The binder covered a largely helical surface of a bacterial YCII-related domain-containing protein, together with neighbouring loop and strand residues. All structures and outcomes here were computed, so they are predictions that no experiment has checked.

Target sequence: MNLWQYLNFVNKAEEMEMGKQLVLVGLVEPKKDKVEAFNEWYLGNHVEDTFNCPAITSVRCFKAQKGFLGDAPSGYMTIYEFEVEDAEVAEKLLGEYQSDPDSWEKREPNNGSMEIVGAGWYLEEIAFS

Starting nanobody (VHH): QVQLVESGGGLVQAGGSLRLSCAASGITLLINWIGWYRQAPGKERELVAGIIVKFGPTYYADSVKGRFTISRDNAKNTVYLQMNSLKPEDTAVYYCAAMLWLDYSPEYWGQGTQVTVSS

Numbering is sequential along each chain, with no antibody scheme. Initially the binder's CDR3 made most of the contacts, around target His46, Gln98, Trp104 and Asn110. CDR2 met the helix carrying target Glu91 and Glu96, and CDR1 reached target Ser99, Trp104 and Ile116. All edits were to the binder.

## Variant 1

Predicted affinity after p.Tyr104Gly/p.Ser105Gln was reduced. In CDR3, Tyr104 had lain against target His46, Asp49, Tyr97, Gln98 and Arg107 and hydrogen-bonded to Thr50, whereas Ser105 only grazed the target. The variant could not be placed reliably. Losing the ring was a plausible cause, though the edits were made together.

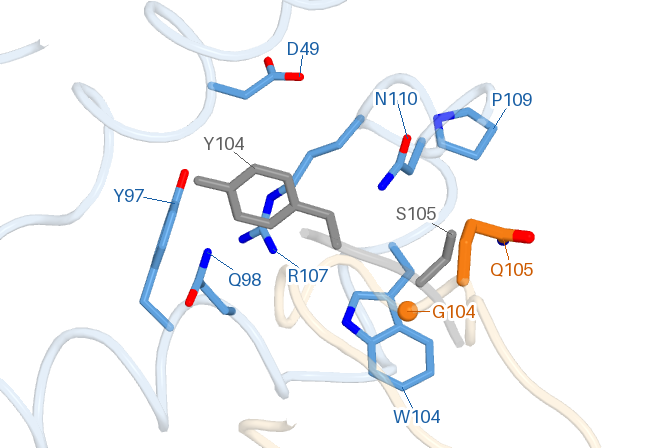
Close-up of p.Tyr104Gly/p.Ser105Gln laid onto the earlier pose near target Asp49, Tyr97 and Trp104, with old side chains gray, new ones orange and target residues blue. Throughout, dashed lines are the polar contacts of just the one model drawn; the text counts only contacts that most of the models share.

## Variant 2

Following p.Asp103Asn/p.Glu107Asp, the target was predicted to be bound about as well as by the working design, which was retained. Both CDR3 positions still hydrogen-bonded to target Asn110, although 103 lost its backbone bond to target Gln98. A negative charge at binder position 103 appeared dispensable.

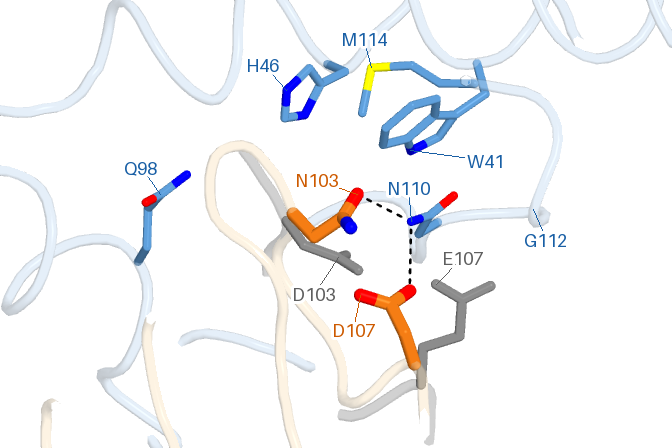
The edits p.Asp103Asn/p.Glu107Asp near target Gln98 and Asn110.

## Variant 3

In the model, p.Tyr104Gly alone rendered the binder far less sticky toward the target. No dependable pose emerged. Glycine removed the ring and hydroxyl that had engaged the target around His46 and Thr50, and probably loosened CDR3 too. This edit could therefore account for the loss in variant 1.

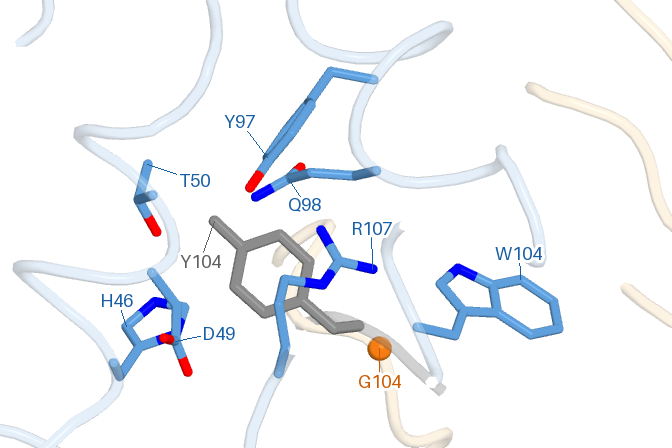
The edit p.Tyr104Gly near target His46, Asp49 and Thr50.

## Variant 4

The computed binding outcome for p.Met99Gln/p.Asp103Ile was a gain, making this the working design. In CDR3, Met99 had rested against target Gln98, Ser99 and Trp104; glutamine concentrated on Gln98, hydrogen-bonding to its backbone. Ile103 gave up aspartate's hydrogen bond to target Asn110, but stayed against it and reached Met114, a suitably nonpolar partner. Binder Asn32 and Leu100 also gained hydrogen bonds, to target Gly95 and Gln98 respectively. Neither edit could be credited alone.

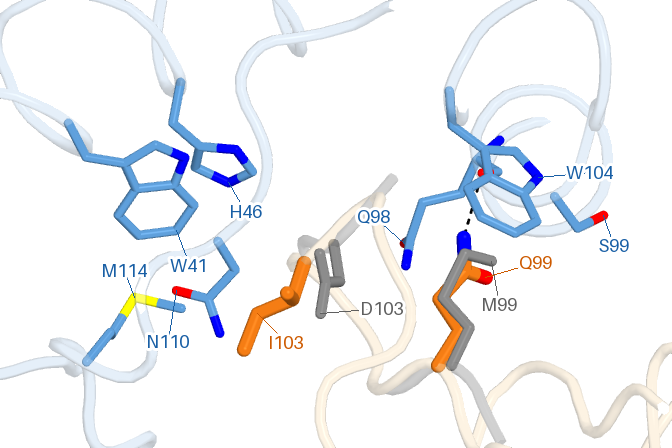
The edits p.Met99Gln/p.Asp103Ile near target Gln98, Asn110 and Met114.

## Variant 5

Modelled affinity after p.Asn32Trp/p.Trp101Asp was greatly reduced, and the pose became uncertain. Asn32 in CDR1 had bonded to the backbone of target Gly95, while Trp101 in CDR3 covered target Glu91, Leu94 and Gly95. Tryptophan may have been too bulky at 32, and aspartate at 101 would have replaced a broad ring with a charge close to the acidic target Glu91.

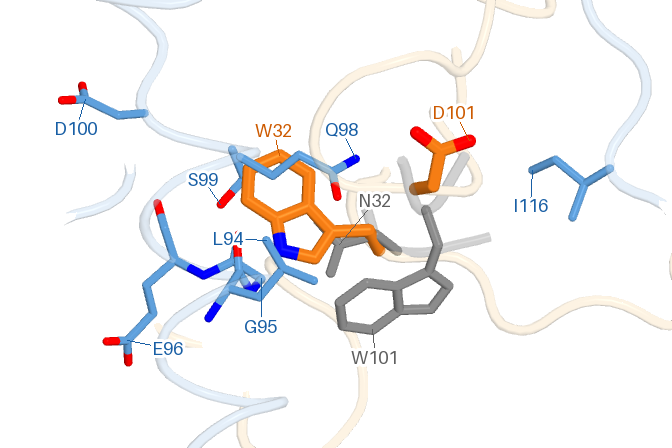
The edits p.Asn32Trp/p.Trp101Asp laid onto the earlier pose near target Leu94 and Gly95.

## Variant 6

Following p.Leu30Pro/p.Tyr104Asp, the target was expected to be bound worse than by the working design. Leu30 in CDR1 had touched target Ile116, and Tyr104 had occupied the patch around target Asp49. Neither replacement held a lasting contact, and binder residues 100, 103 and 105 lost hydrogen bonds. Repulsion from target Asp49 or a proline-altered CDR1 could have contributed.

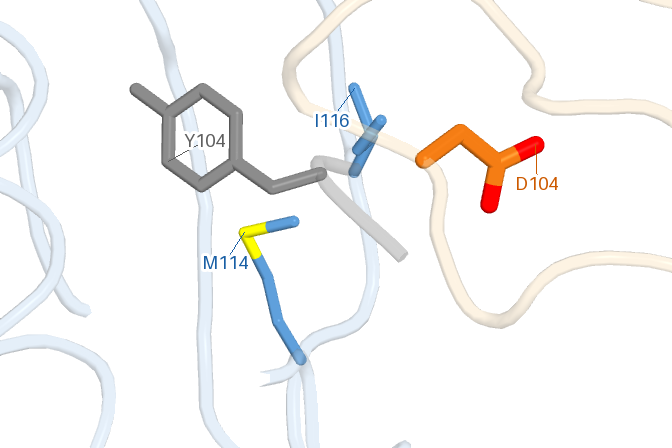
The edit p.Tyr104Asp near target Met114 and Ile116, with the old binder laid onto the new pose.

## Variant 7

The edit p.Ile103Thr made the binder stickier toward the target in the prediction and was carried forward. Isoleucine had contacted target Asn110 and Met114 and made a backbone bond to Gln98; threonine only brushed these. Binder Gln99 and Leu100 also lost their bonds to target Gln98. In exchange, binder Gln1 bonded to the backbone of target Ile116, binder Leu102 reached the same residue, and Gln99 met target Trp104. The smaller side chain may have let CDR3 resettle, since its own contacts did not explain the gain.

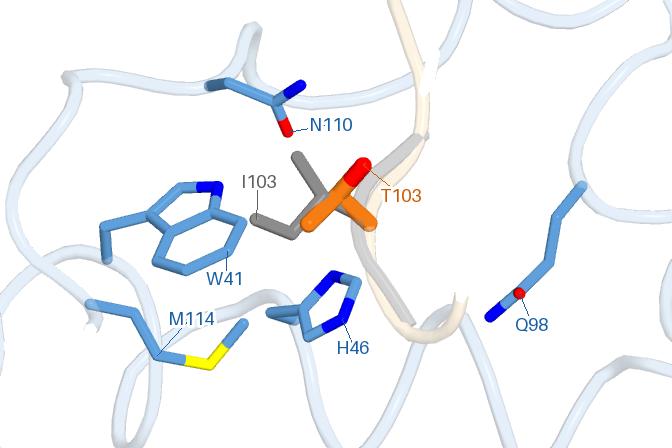
The edit p.Ile103Thr near target Gln98, Asn110 and Met114.

## Variant 8

The predicted binding outcome for p.Pro106Lys/p.Glu107Gln was a large loss, with no trustworthy pose. In CDR3, Pro106 had leaned on target Trp104, and Glu107 had formed a salt bridge with target Lys31. The pair removed proline's rigidity and made this stretch more positive near that lysine, either of which could have hurt.

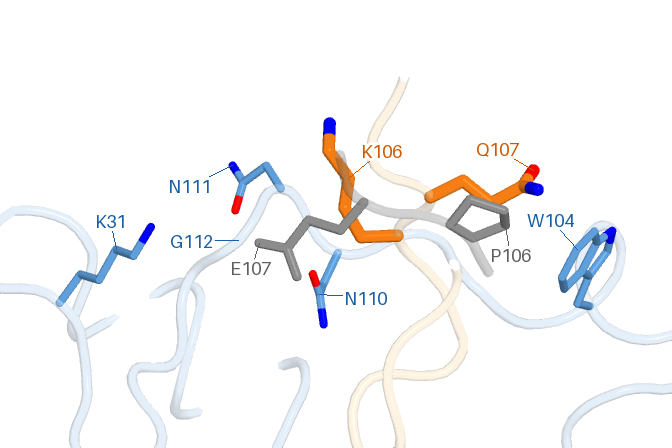
The edits p.Pro106Lys/p.Glu107Gln near target Lys31 and Trp104.

## Variant 9

Computed affinity after p.Gln99Ile/p.Pro106Gly was sharply reduced. Both original residues had touched target Trp104, and Gln99 also met target Gln98 and Ser99. The variant had no convincing placement. Branched isoleucine might have fitted poorly where unbranched methionine and glutamine had served, and glycine might have left the loop too flexible.

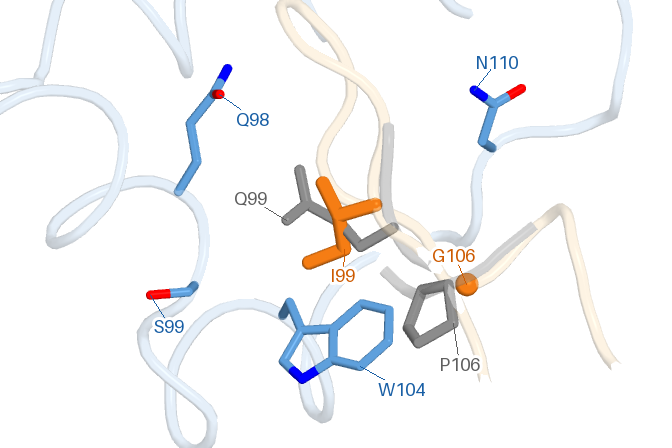
The edits p.Gln99Ile/p.Pro106Gly near target Gln98, Ser99 and Trp104.

## Variant 10

Following p.Gln99Ser/p.Leu102Ser, the target was predicted to be bound far worse than by the working design. Leu102 in CDR3 had touched target Ile116 while its backbone bonded to target His46 and Gln98. No reliable pose was found. The short, polar serines probably reached neither target Trp104 from position 99 nor Ile116 from position 102.

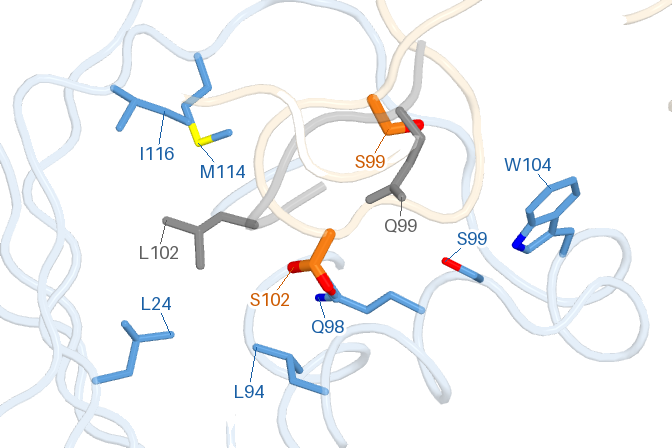
The edits p.Gln99Ser/p.Leu102Ser near target Gln98, Trp104 and Ile116.

## Variant 11

As modelled, p.Ile52Arg/p.Tyr104His left the binder stickier toward the target, and this became the working design. In CDR2, Arg52 kept isoleucine's contact with target Glu96, whose charge it complemented, and added a hydrogen bond to target Ser99. His104 lost tyrosine's contacts with target Thr50, Tyr97 and Gln98, but stayed against Asp49 and Arg107 and bonded to His46 and, through its backbone, to target Trp104. A smaller ring thus seemed acceptable, although the gain could have come from either edit.

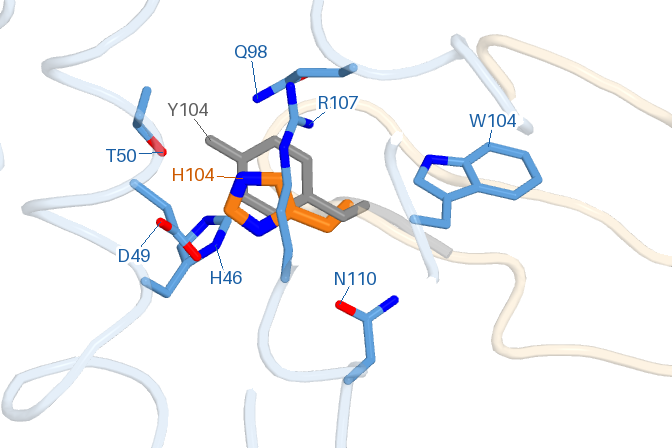
The edit p.Tyr104His near target His46, Asp49 and Arg107.

## Variant 12

The expected binding outcome for p.Phe55Tyr/p.Pro106Tyr was a heavy loss. Phe55 in CDR2 had rested against target Lys92, and Pro106 against target Trp104; the variant's position could not be established. Adding a hydroxyl at 55 was the milder change, so suspicion fell on replacing proline, though this was not tested alone.

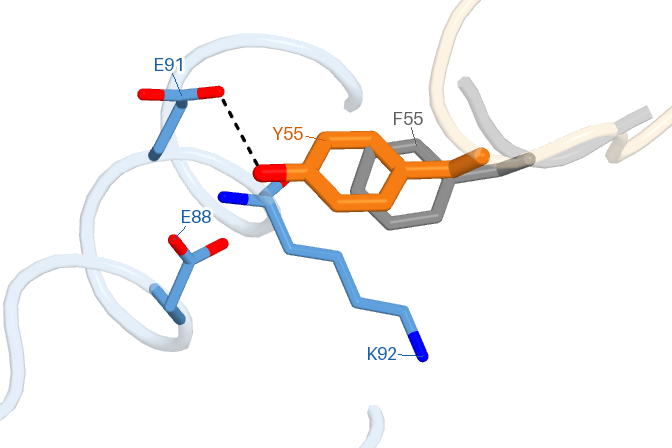
The edit p.Phe55Tyr near target Glu88, Glu91 and Lys92.

## Variant 13

Predicted affinity after p.Phe55Glu/p.Ser105Asp was improved, and both edits were kept. Glu55 left target Lys92 and only skimmed Glu96, suggesting that the ring was expendable. Asp105 retained serine's contact with target Trp104 and its bond to the Asn110 backbone, and fitted more closely against target Pro109 and Asn110. Binder Asn32 and Arg52 settled against target Gly95, while binder His104 shifted from target His46 toward Trp104. The closer fit at 105 may have helped, but was not isolated.

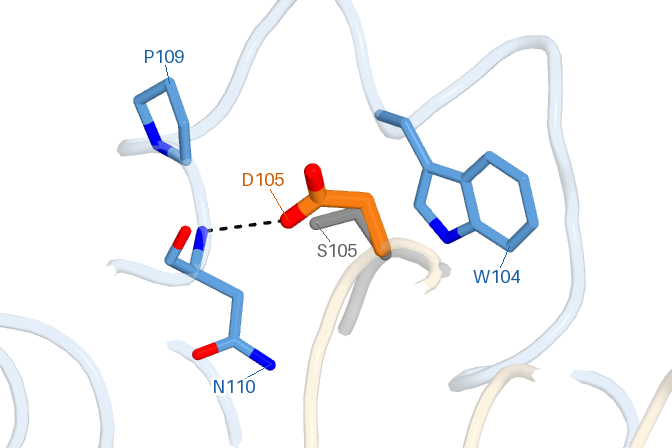
The edit p.Ser105Asp near target Trp104, Pro109 and Asn110.

## Variant 14

Following p.Tyr108Phe, the target was computed to be bound worse than by the working design. Tyr108, at the end of CDR3, had hydrogen-bonded to target Lys31. Phenylalanine barely reached that lysine, and binder Gln99, His104 and Asp105 each lost contact with a partner. The hydroxyl probably helped hold this edge of the interface.

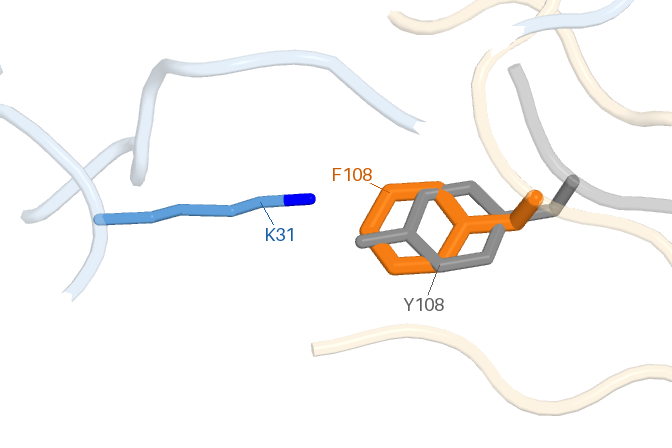
The edit p.Tyr108Phe near target Lys31.

## Variant 15

The edit p.Leu102Phe was predicted to render the binder much less sticky toward the target. Phenylalanine kept leucine's backbone bonds and its contact with target Ile116, and added target Leu24, Tyr80 and Ala119. However, binder Gln99 drew away from target Gln98, and binder Asp105 loosened against target Asn110. The larger ring may have displaced the loop, though the contacts hardly explained so large a loss.

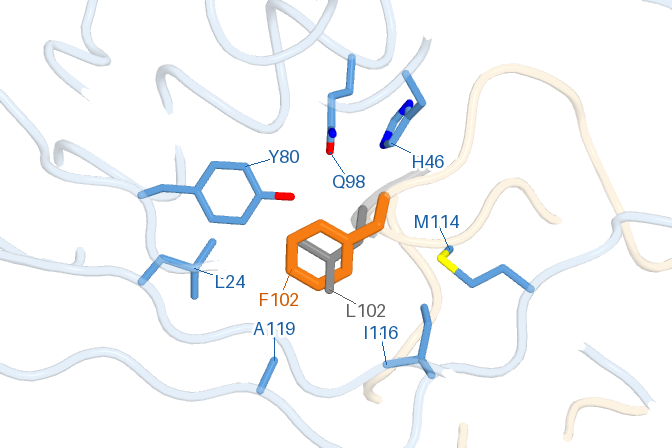
The edit p.Leu102Phe near target Leu24, Tyr80, Ile116 and Ala119.

## Variant 16

The modelled binding outcome for p.Leu30Ile/p.Leu100Phe was a large loss, leaving no credible pose. These CDR1 and CDR3 leucines had both touched target Ile116. The replacements were also hydrophobic, so altered branching or extra bulk was the likelier problem.

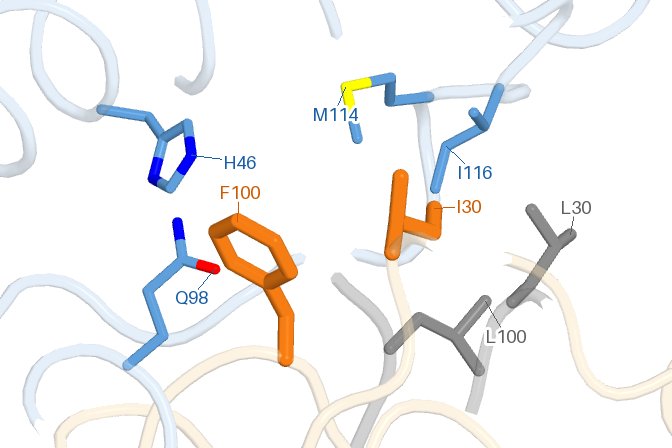
The edits p.Leu30Ile/p.Leu100Phe laid onto the earlier pose near target Met114 and Ile116.

## Final design

The best design was variant 13, carrying p.Ile52Arg/p.Phe55Glu/p.Met99Gln/p.Asp103Thr/p.Tyr104His/p.Ser105Asp. It was predicted to bind far better than the starting nanobody, with a confidently modelled interface.

Final sequence: QVQLVESGGGLVQAGGSLRLSCAASGITLLINWIGWYRQAPGKERELVAGIRVKEGPTYYADSVKGRFTISRDNAKNTVYLQMNSLKPEDTAVYYCAAQLWLTHDPEYWGQGTQVTVSS

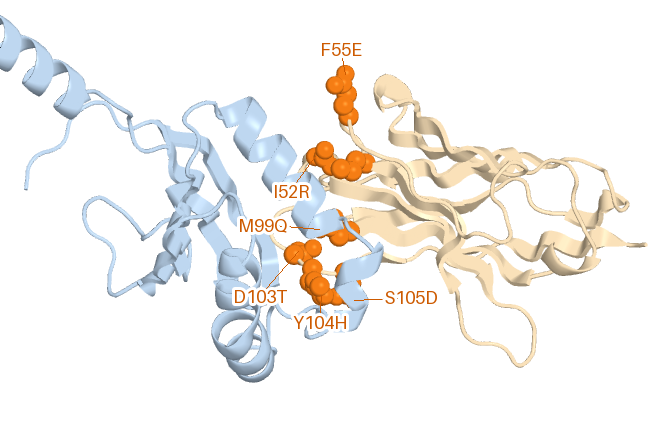
The final complex, with the target pale blue, the binder pale orange and side chains differing from the start as orange spheres.

## What the target wanted

The predictions favored an interface led by CDR3. Binder Trp101 covered the target helix at Leu94 and Gly95, while the backbone of binder Leu102 bonded to target His46 and Gln98. Leucines at binder positions 30, 100 and 102 suited target Ile116. Around target Trp104, the favored binder had Trp33, a long unbranched residue at 99, a ring at 104 and proline at 106, with a small threonine nearby at 103.

Polar partners completed the predicted fit: binder Glu107 and Tyr108 for target Lys31, Asp105 for target Asn110, and the basic Arg52 and Lys54 for target Glu96 and Glu91.

The clearest changes to avoid, each tested alone, were glycine at binder position 104 and phenylalanine at 102 or 108. Variants replacing Leu30, Leu100, Trp101 or Pro106 were also disfavored, but only paired edits supported those warnings.